# A nanobody against a secreted bacterial protein

The surface we want to cover is a set of beta strands on a secreted protein from Gammaproteobacteria. Serines and threonines line the strands, a valine and a proline form a small hydrophobic patch, and lysines sit in the surrounding loops.

Here is the target: MTAGGIPFTGNGARLSPGRALLCGLALLLCGGEALARQLPSDMLVGFVASAQYPVITLKKPKQSLLRSVLTLGLGKKTVSYSVAPSVRIRTAQNLFIVYGRMPQLKGSFVGLKSDNNGQVKQIWELTEKEALDYVRRPDARFPQ

And here is our starting nanobody: EVQLVESGGGLVQAGGSLRLSCVASGIIDEDHALAWYRQPPGNERDWVATIWPGKLMYADSVKGRFTVSRDNAKNTLYLQMNSLEPEDTATYYCWDAENDIWGQGTLVTVSS

Computed backbone of the complex, before any changes:
Amino acid sequence: MTAGGIPFTGNGARLSPGRALLCGLALLLCGGEALARQLPSDMLVGFVASAQYPVITLKKPKQSLLRSVLTLGLGKKTVSYSVAPSVRIRTAQNLFIVYGRMPQLKGSFVGLKSDNNGQVKQIWELTEKEALDYVRRPDARFPQ
Amino acid sequence: EVQLVESGGGLVQAGGSLRLSCVASGIIDEDHALAWYRQPPGNERDWVATIWPGKLMYADSVKGRFTVSRDNAKNTLYLQMNSLEPEDTATYYCWDAENDIWGQGTLVTVSS
């Protein structure tokens, strides 16, 4: 009762459900899929309304709907943050860019980490999946 | 919609002074971050100065010579430029960070 496909190797050599899924998904996943990156704890997460060094401006989410990625971009008001000249900026593809390229962050979700002086020292451009997952973390912070 | 209009640019000799104005047609409140940028001929736009609620920041190249201020009653952002140098020659733009809106620019030329 085997179709002779990848999932089930053809004759009594059945892969375990995990190994069959891994082999089927592994043709997709092992074909170059990178491990998910670790994101810092306690990031301030928001939707970028504008970004021009040394300013990054995030939308304020609606108060009653915090911890939903849908609210990050729905606020009408914004909060602006100053960015340190030593800022490290990681794209959604986990590449570093220089602060002169900050305008490309407009319309993305980001996570921010600040130094003790309140200047942003790290900017993480988030994928949609990362933003969805992060906003539900108890350590996520939001523009206020 | 907010629109920004700069004025006050012109030709000045090194050591001279100019005051630039940026008039906003919409609401500017105390919470807006407003800024001046400049674009030297043939170069990228560079940051000059930013005014936040209770905070002023300046690029190192202009610190001590330029002063940013605003008059919220007039919806106007100012840049007072003193001790001008030929390297200050640029088109100066104001920017509203909340709305991501730029003015048209005003040209400042500093001759030696």

The structures and effects on binding you will hear about are a prediction model's presumably reasonable guesses, and none is measured. Numbering is sequential along each chain and follows no antibody scheme. Each mutant is built on, and compared with, the best design so far, which I call the template.

## CDR1 and CDR3 along the strands

We begin with H32S in the binder's CDR1, where the histidine has no lasting contact with the target. Here's what the mutation does: it raises predicted affinity. The serine finds no regular partner either, although binder W52 now rests against target Y81. The contacts don't really explain the gain, but H32S goes into the template.

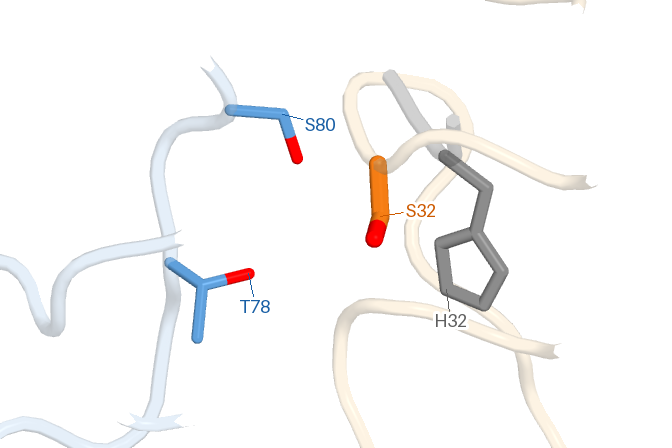
H32S near target T78 and S80, with the old side chain in gray, the new one in orange and target residues in blue. The close-ups each come from a single predicted structure, whose polar contacts are dashed; some don't hold up in repeat predictions, and the text doesn't count them.

Now take D100H, in CDR3. The aspartate lies against target S50 and forms a salt bridge with target K106. When introduced, the histidine is predicted to impair binding severely. The mutant cannot be placed reliably on the target, so we have no new contacts to read. Presumably a mostly neutral ring is a poor substitute for a negative charge beside that lysine. We keep D100.

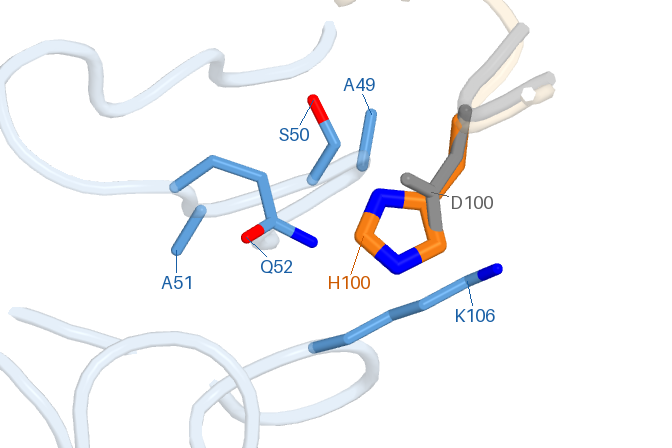
D100H, laid onto the template's pose, with target S50, Q52 and K106.

Also in CDR3 is A97S, at an alanine whose backbone hydrogen-bonds to target S50. Carrying this mutation, the binder is expected to attach more firmly. The serine keeps the backbone bond, nestles against target T57, and hydrogen-bonds to both T57 and target S80. CDR1 engages too: binder D31 forms a salt bridge with target K60, binder S32 bonds to target T78, and the backbone of binder A33 bonds to S80. A small hydroxyl seems to suit this hydroxyl-rich surface and help seat the neighboring loop. The template is now H32S/A97S.

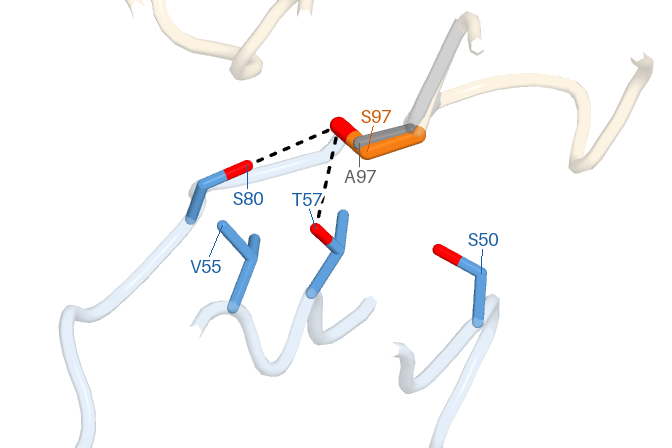
A97S among target S50, V55, T57 and S80.

Back in CDR1, consider A33K. Besides its backbone bond to target S80, the alanine sits against target V55. Checked in silico, this looks like a major downgrade. The lysine hydrogen-bonds to target T78 and lies along S80, and binder W52 also reaches S80. But the alanine's interactions go, as do the links from binder D31, S32 and S97 to target K60, T78 and S80, respectively. The long, charged chain probably disrupts a snug nonpolar fit, so we set it aside.

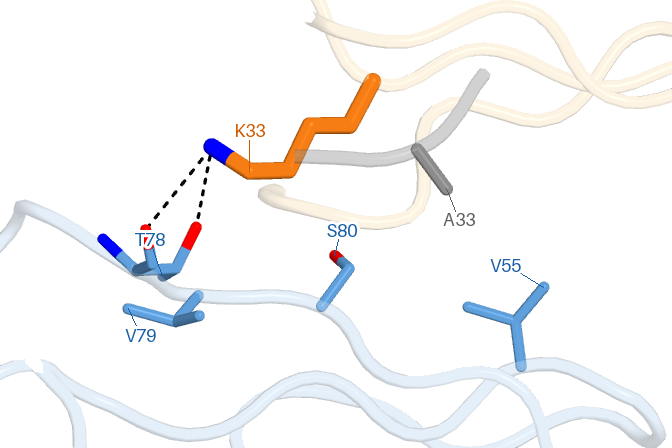
A33K with target V55, T78, V79 and S80.

What about A33S, which adds just a hydroxyl to the methyl group touching target V55? With the template as reference, predicted affinity decreases. The serine only grazes target V55 and S80. Binder D29 gains a salt bridge to target K77 and binder W52 meets S80, but CDR1 again loses its links to target K60 and T78. Being small is apparently not enough when the side chain is polar. Alanine stays.

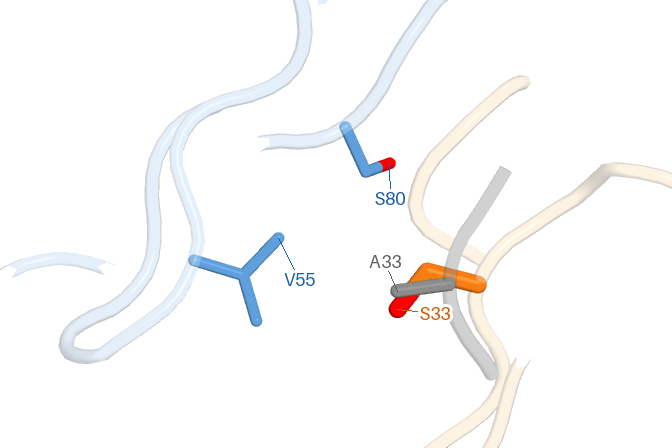
A33S beside target V55 and S80.

## CDR2 and the region around target V55

Next comes a pair, W52F/E98A. The tryptophan, in CDR2, touches target V55 and S82, while the glutamate, in CDR3, leans on target T78. Here's what the pair does in the model: it raises affinity. The phenylalanine spreads over target V55, S80, Y81 and S82, and the alanine just brushes target A49, T57 and T78. Binder D29 now hydrogen-bonds to the side chain and backbone of T78. Trimming these residues may let the loops settle better, though we can't say which mutation is responsible. Both join the template.

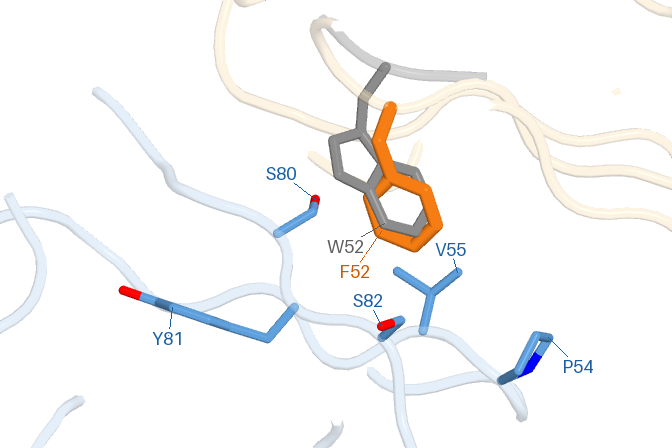
W52F, from W52F/E98A, with target P54, V55, S80, Y81 and S82.

Further along CDR2, K55Y replaces a lysine that hydrogen-bonds to target S82. Once introduced, it greatly impairs modelled binding. The tyrosine touches S82 without bonding to it. Binder M57 and A98 pick up contacts with target P54 and T78, respectively, but binder F52 comes off target V55. The ring likely costs both a polar anchor and the fit of the loop, and we retain the lysine.

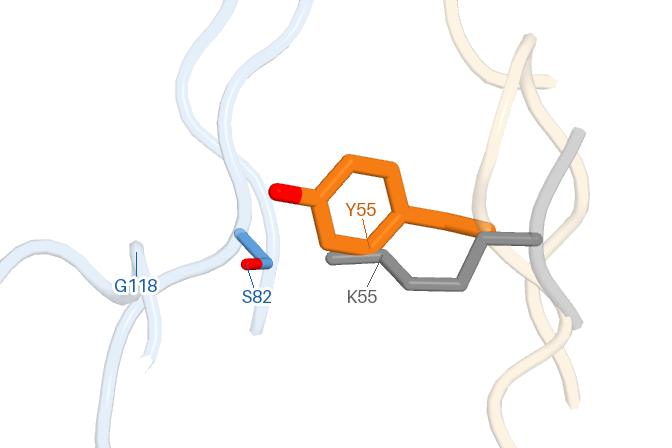
K55Y near target S82 and G118.

With A33D, we return to the CDR1 alanine that touches target V55 and bonds through its backbone to target S80. With aspartate there, the binder is predicted to hold on less firmly. The new side chain contacts S80 and hydrogen-bonds to it, but the V55 contact and backbone bond disappear, and binder D29 and S32 lose their bonds to target T78. As with lysine and serine, a polar group seems to unsettle CDR1. The template is unchanged.

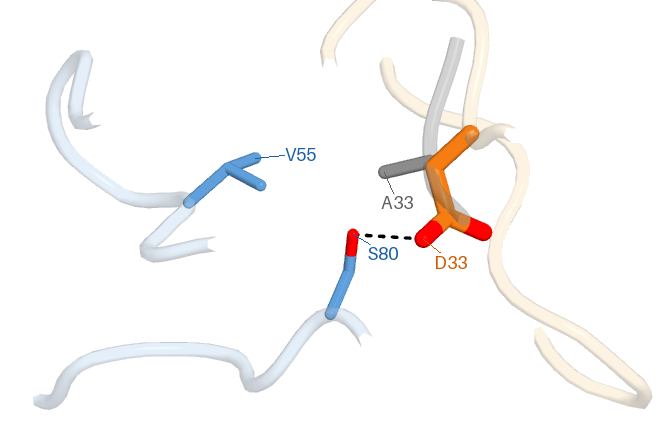
A33D with target V55 and S80.

F52L exchanges the CDR2 ring lying across target V55, S80, Y81 and S82 for a branched side chain. In silico, it looks like a wash. Leucine keeps only the S80 contact, which suggests that the ring's wider footprint contributes less than you might think. With nothing gained, we stay with phenylalanine.

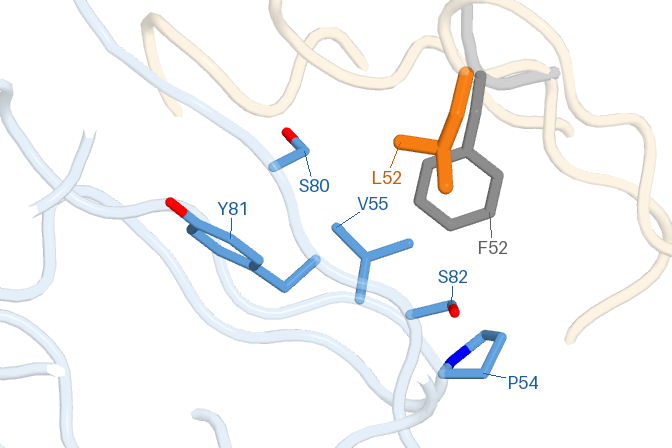
F52L alongside target P54, V55, S80, Y81 and S82.

## The CDR3 contacts and the CDR1 rim

At the base of CDR3 we have W95H, where the tryptophan covers target S50, Q52 and V55. Relative to the template, computed affinity falls. Histidine makes only glancing contact with S50 and Q52. Binder A98 moves against target T78, while binder F52 loses target V55 and binder K55 loses its bond to target S82. The smaller, more polar ring probably underfills this space, so tryptophan remains.

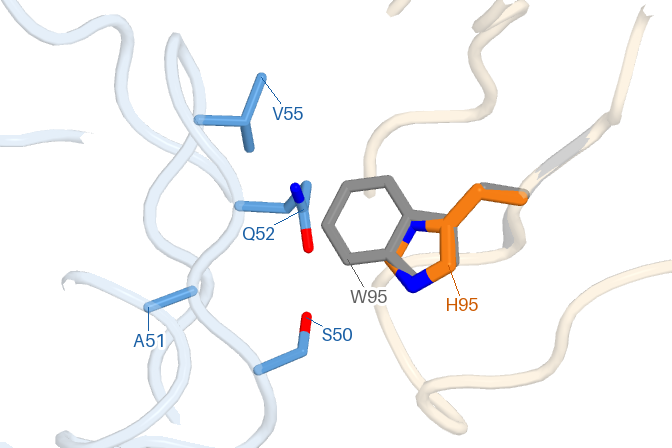
W95H with target S50, A51, Q52 and V55.

Out in CDR1, D29E lengthens the aspartate that sits against target T78 and bonds to its side chain and backbone. What does this do? It leaves predicted affinity about the same. The glutamate gives up those bonds and merely skims target K76, K77 and T78. Perhaps a negative charge near the lysines matters more than the exact hydrogen bonds. We carry on with aspartate.

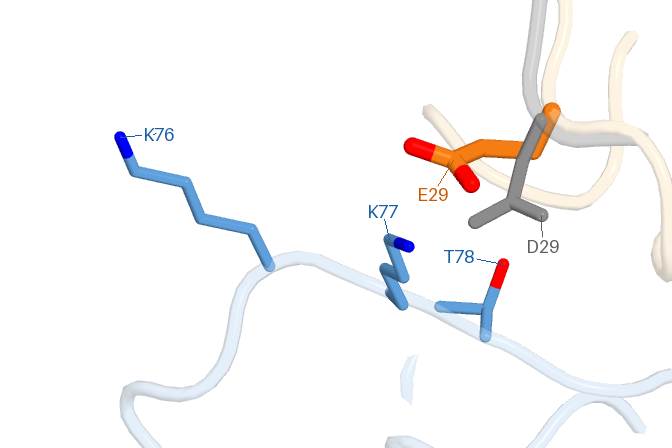
D29E beside target K76, K77 and T78.

S97E changes the CDR3 serine that hydrogen-bonds to target T57 and S80 and, through its backbone, to target S50. Put into the template, it is predicted to weaken binding sharply. No trustworthy arrangement of the complex emerges. Since alanine fits here and serine does better, I infer that there is too little room for a long, charged side chain. We keep serine.

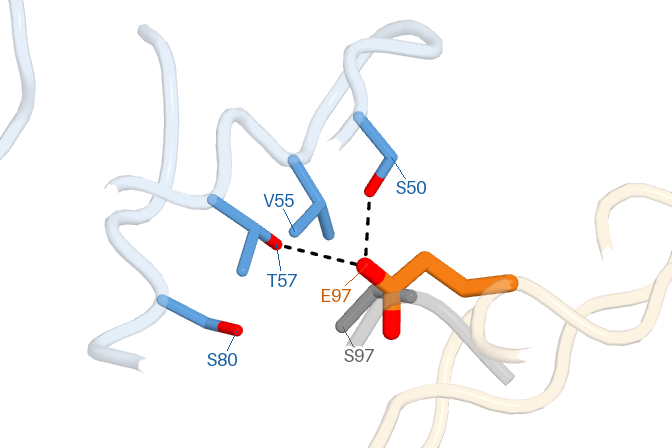
S97E with target S50, V55, T57 and S80.

## Across the loops, from hydrophobic patch to lysines

S32L/F52P alters the CDR1 serine bonded to target T78 and the CDR2 phenylalanine covering target V55 and S80 through S82. Carrying both mutations, the binder is expected to attach far less firmly. Neither new residue stays in touch with the target, and binder D29 and D31 lose their bonds to target T78 and K60. Leucine may crowd CDR1, or proline may distort the CDR2 backbone. This mutant cannot separate the two, and neither is adopted.

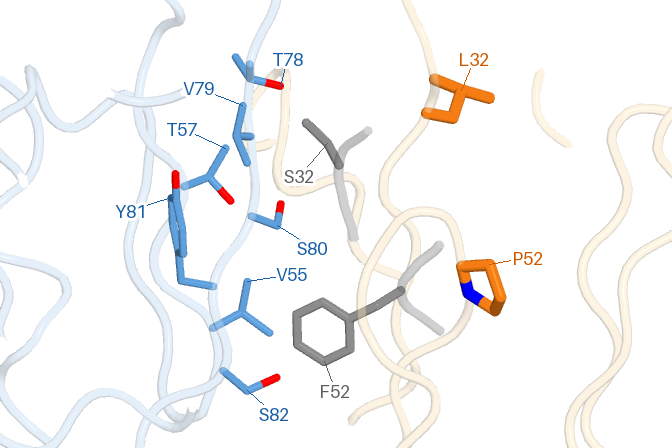
S32L/F52P with target V55, T57 and T78 through S82.

In T50Y/D100S, the CDR2 threonine starts out against target V55, and the CDR3 aspartate touches target S50 and pairs with target K106. The computed verdict is a large downgrade. Tyrosine reaches target P54 and V55, and serine offers K106 a hydrogen bond in place of the salt bridge. Binder M57 and A98 gain contacts, but binder A33 and W95 lose V55, and binder Y37 loses its bond to the backbone of target Q52. Crowding around the valine, loss of the charge, or both could be responsible. The template takes neither mutation.

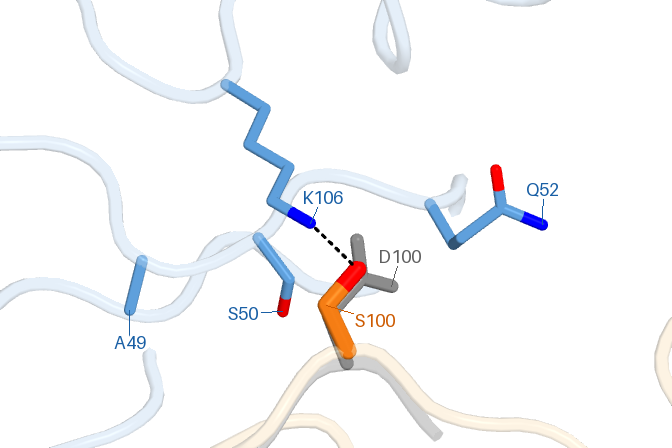
D100S, from T50Y/D100S, with target A49, S50, Q52 and K106.

W95D puts a short acid in place of the CDR3 tryptophan spanning target S50, Q52 and V55. Against the template, predicted affinity drops steeply. The aspartate makes no persistent contact with the target. Taken with the histidine result, this suggests that the site needs a broad, largely nonpolar side chain, and tryptophan keeps its place.

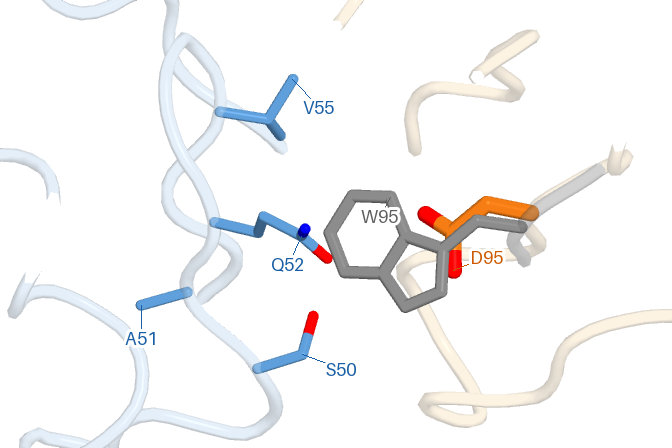
W95D near target S50, A51, Q52 and V55.

D29R reverses the charge of the CDR1 aspartate bonded to target T78. When introduced, it badly impairs binding in the model. Arginine bonds to the backbone of target K76, and binder D31 trades its salt bridge with target K60 for a bond to the T78 backbone. Binder S32 loses T78, and binder A33 loses target V55. Because glutamate is tolerated, the likely trouble is a bulky positive group among the target's lysines. Aspartate stays.

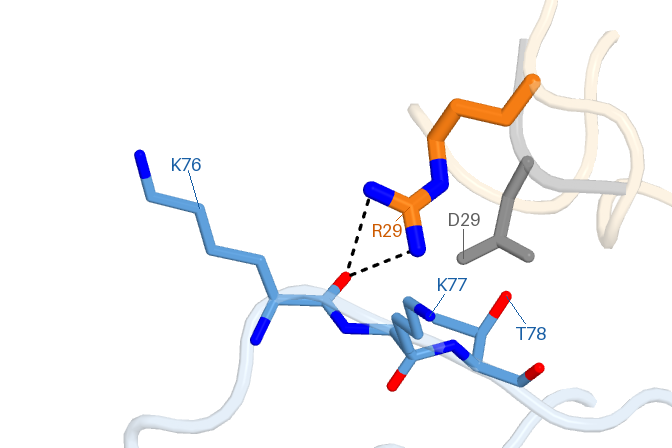
D29R with target K76, K77 and T78.

## The whole interface

The best design overall is H32S/W52F/A97S/E98A. It is predicted to bind far better than the starting nanobody, and its interface is modelled with confidence.

Here is its sequence: EVQLVESGGGLVQAGGSLRLSCVASGIIDEDSALAWYRQPPGNERDWVATIFPGKLMYADSVKGRFTVSRDNAKNTLYLQMNSLEPEDTATYYCWDSANDIWGQGTLVTVSS

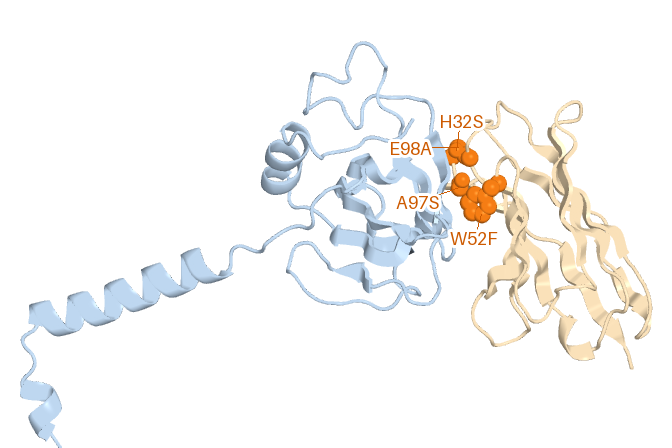
The final complex, with the target in pale blue, the binder in pale orange and the side chains that differ from the start as orange spheres.

So what does this target want? Around target V55, the predictions favor nonpolar side chains of the appropriate size: a large tryptophan at binder position 95, a small alanine at 33, and phenylalanine or leucine at 52. The binder's framework also takes part, with Y37 and W102 against target Q52 and W47 against target P54, though no mutant tests these.

Along the polar strands, the predictions favor serine at binder positions 32 and 97, and lysine at 55 to bond with target S82. Near the target's lysines they favor acids: aspartate at binder position 100 and either acid at 29, alongside the untested binder D31 that pairs with target K60.

On the binder, they argue against polar side chains at 33, a long acid at 97, tyrosine at 55, smaller polar replacements at 95, a positive charge at 29 and loss of the negative charge at 100.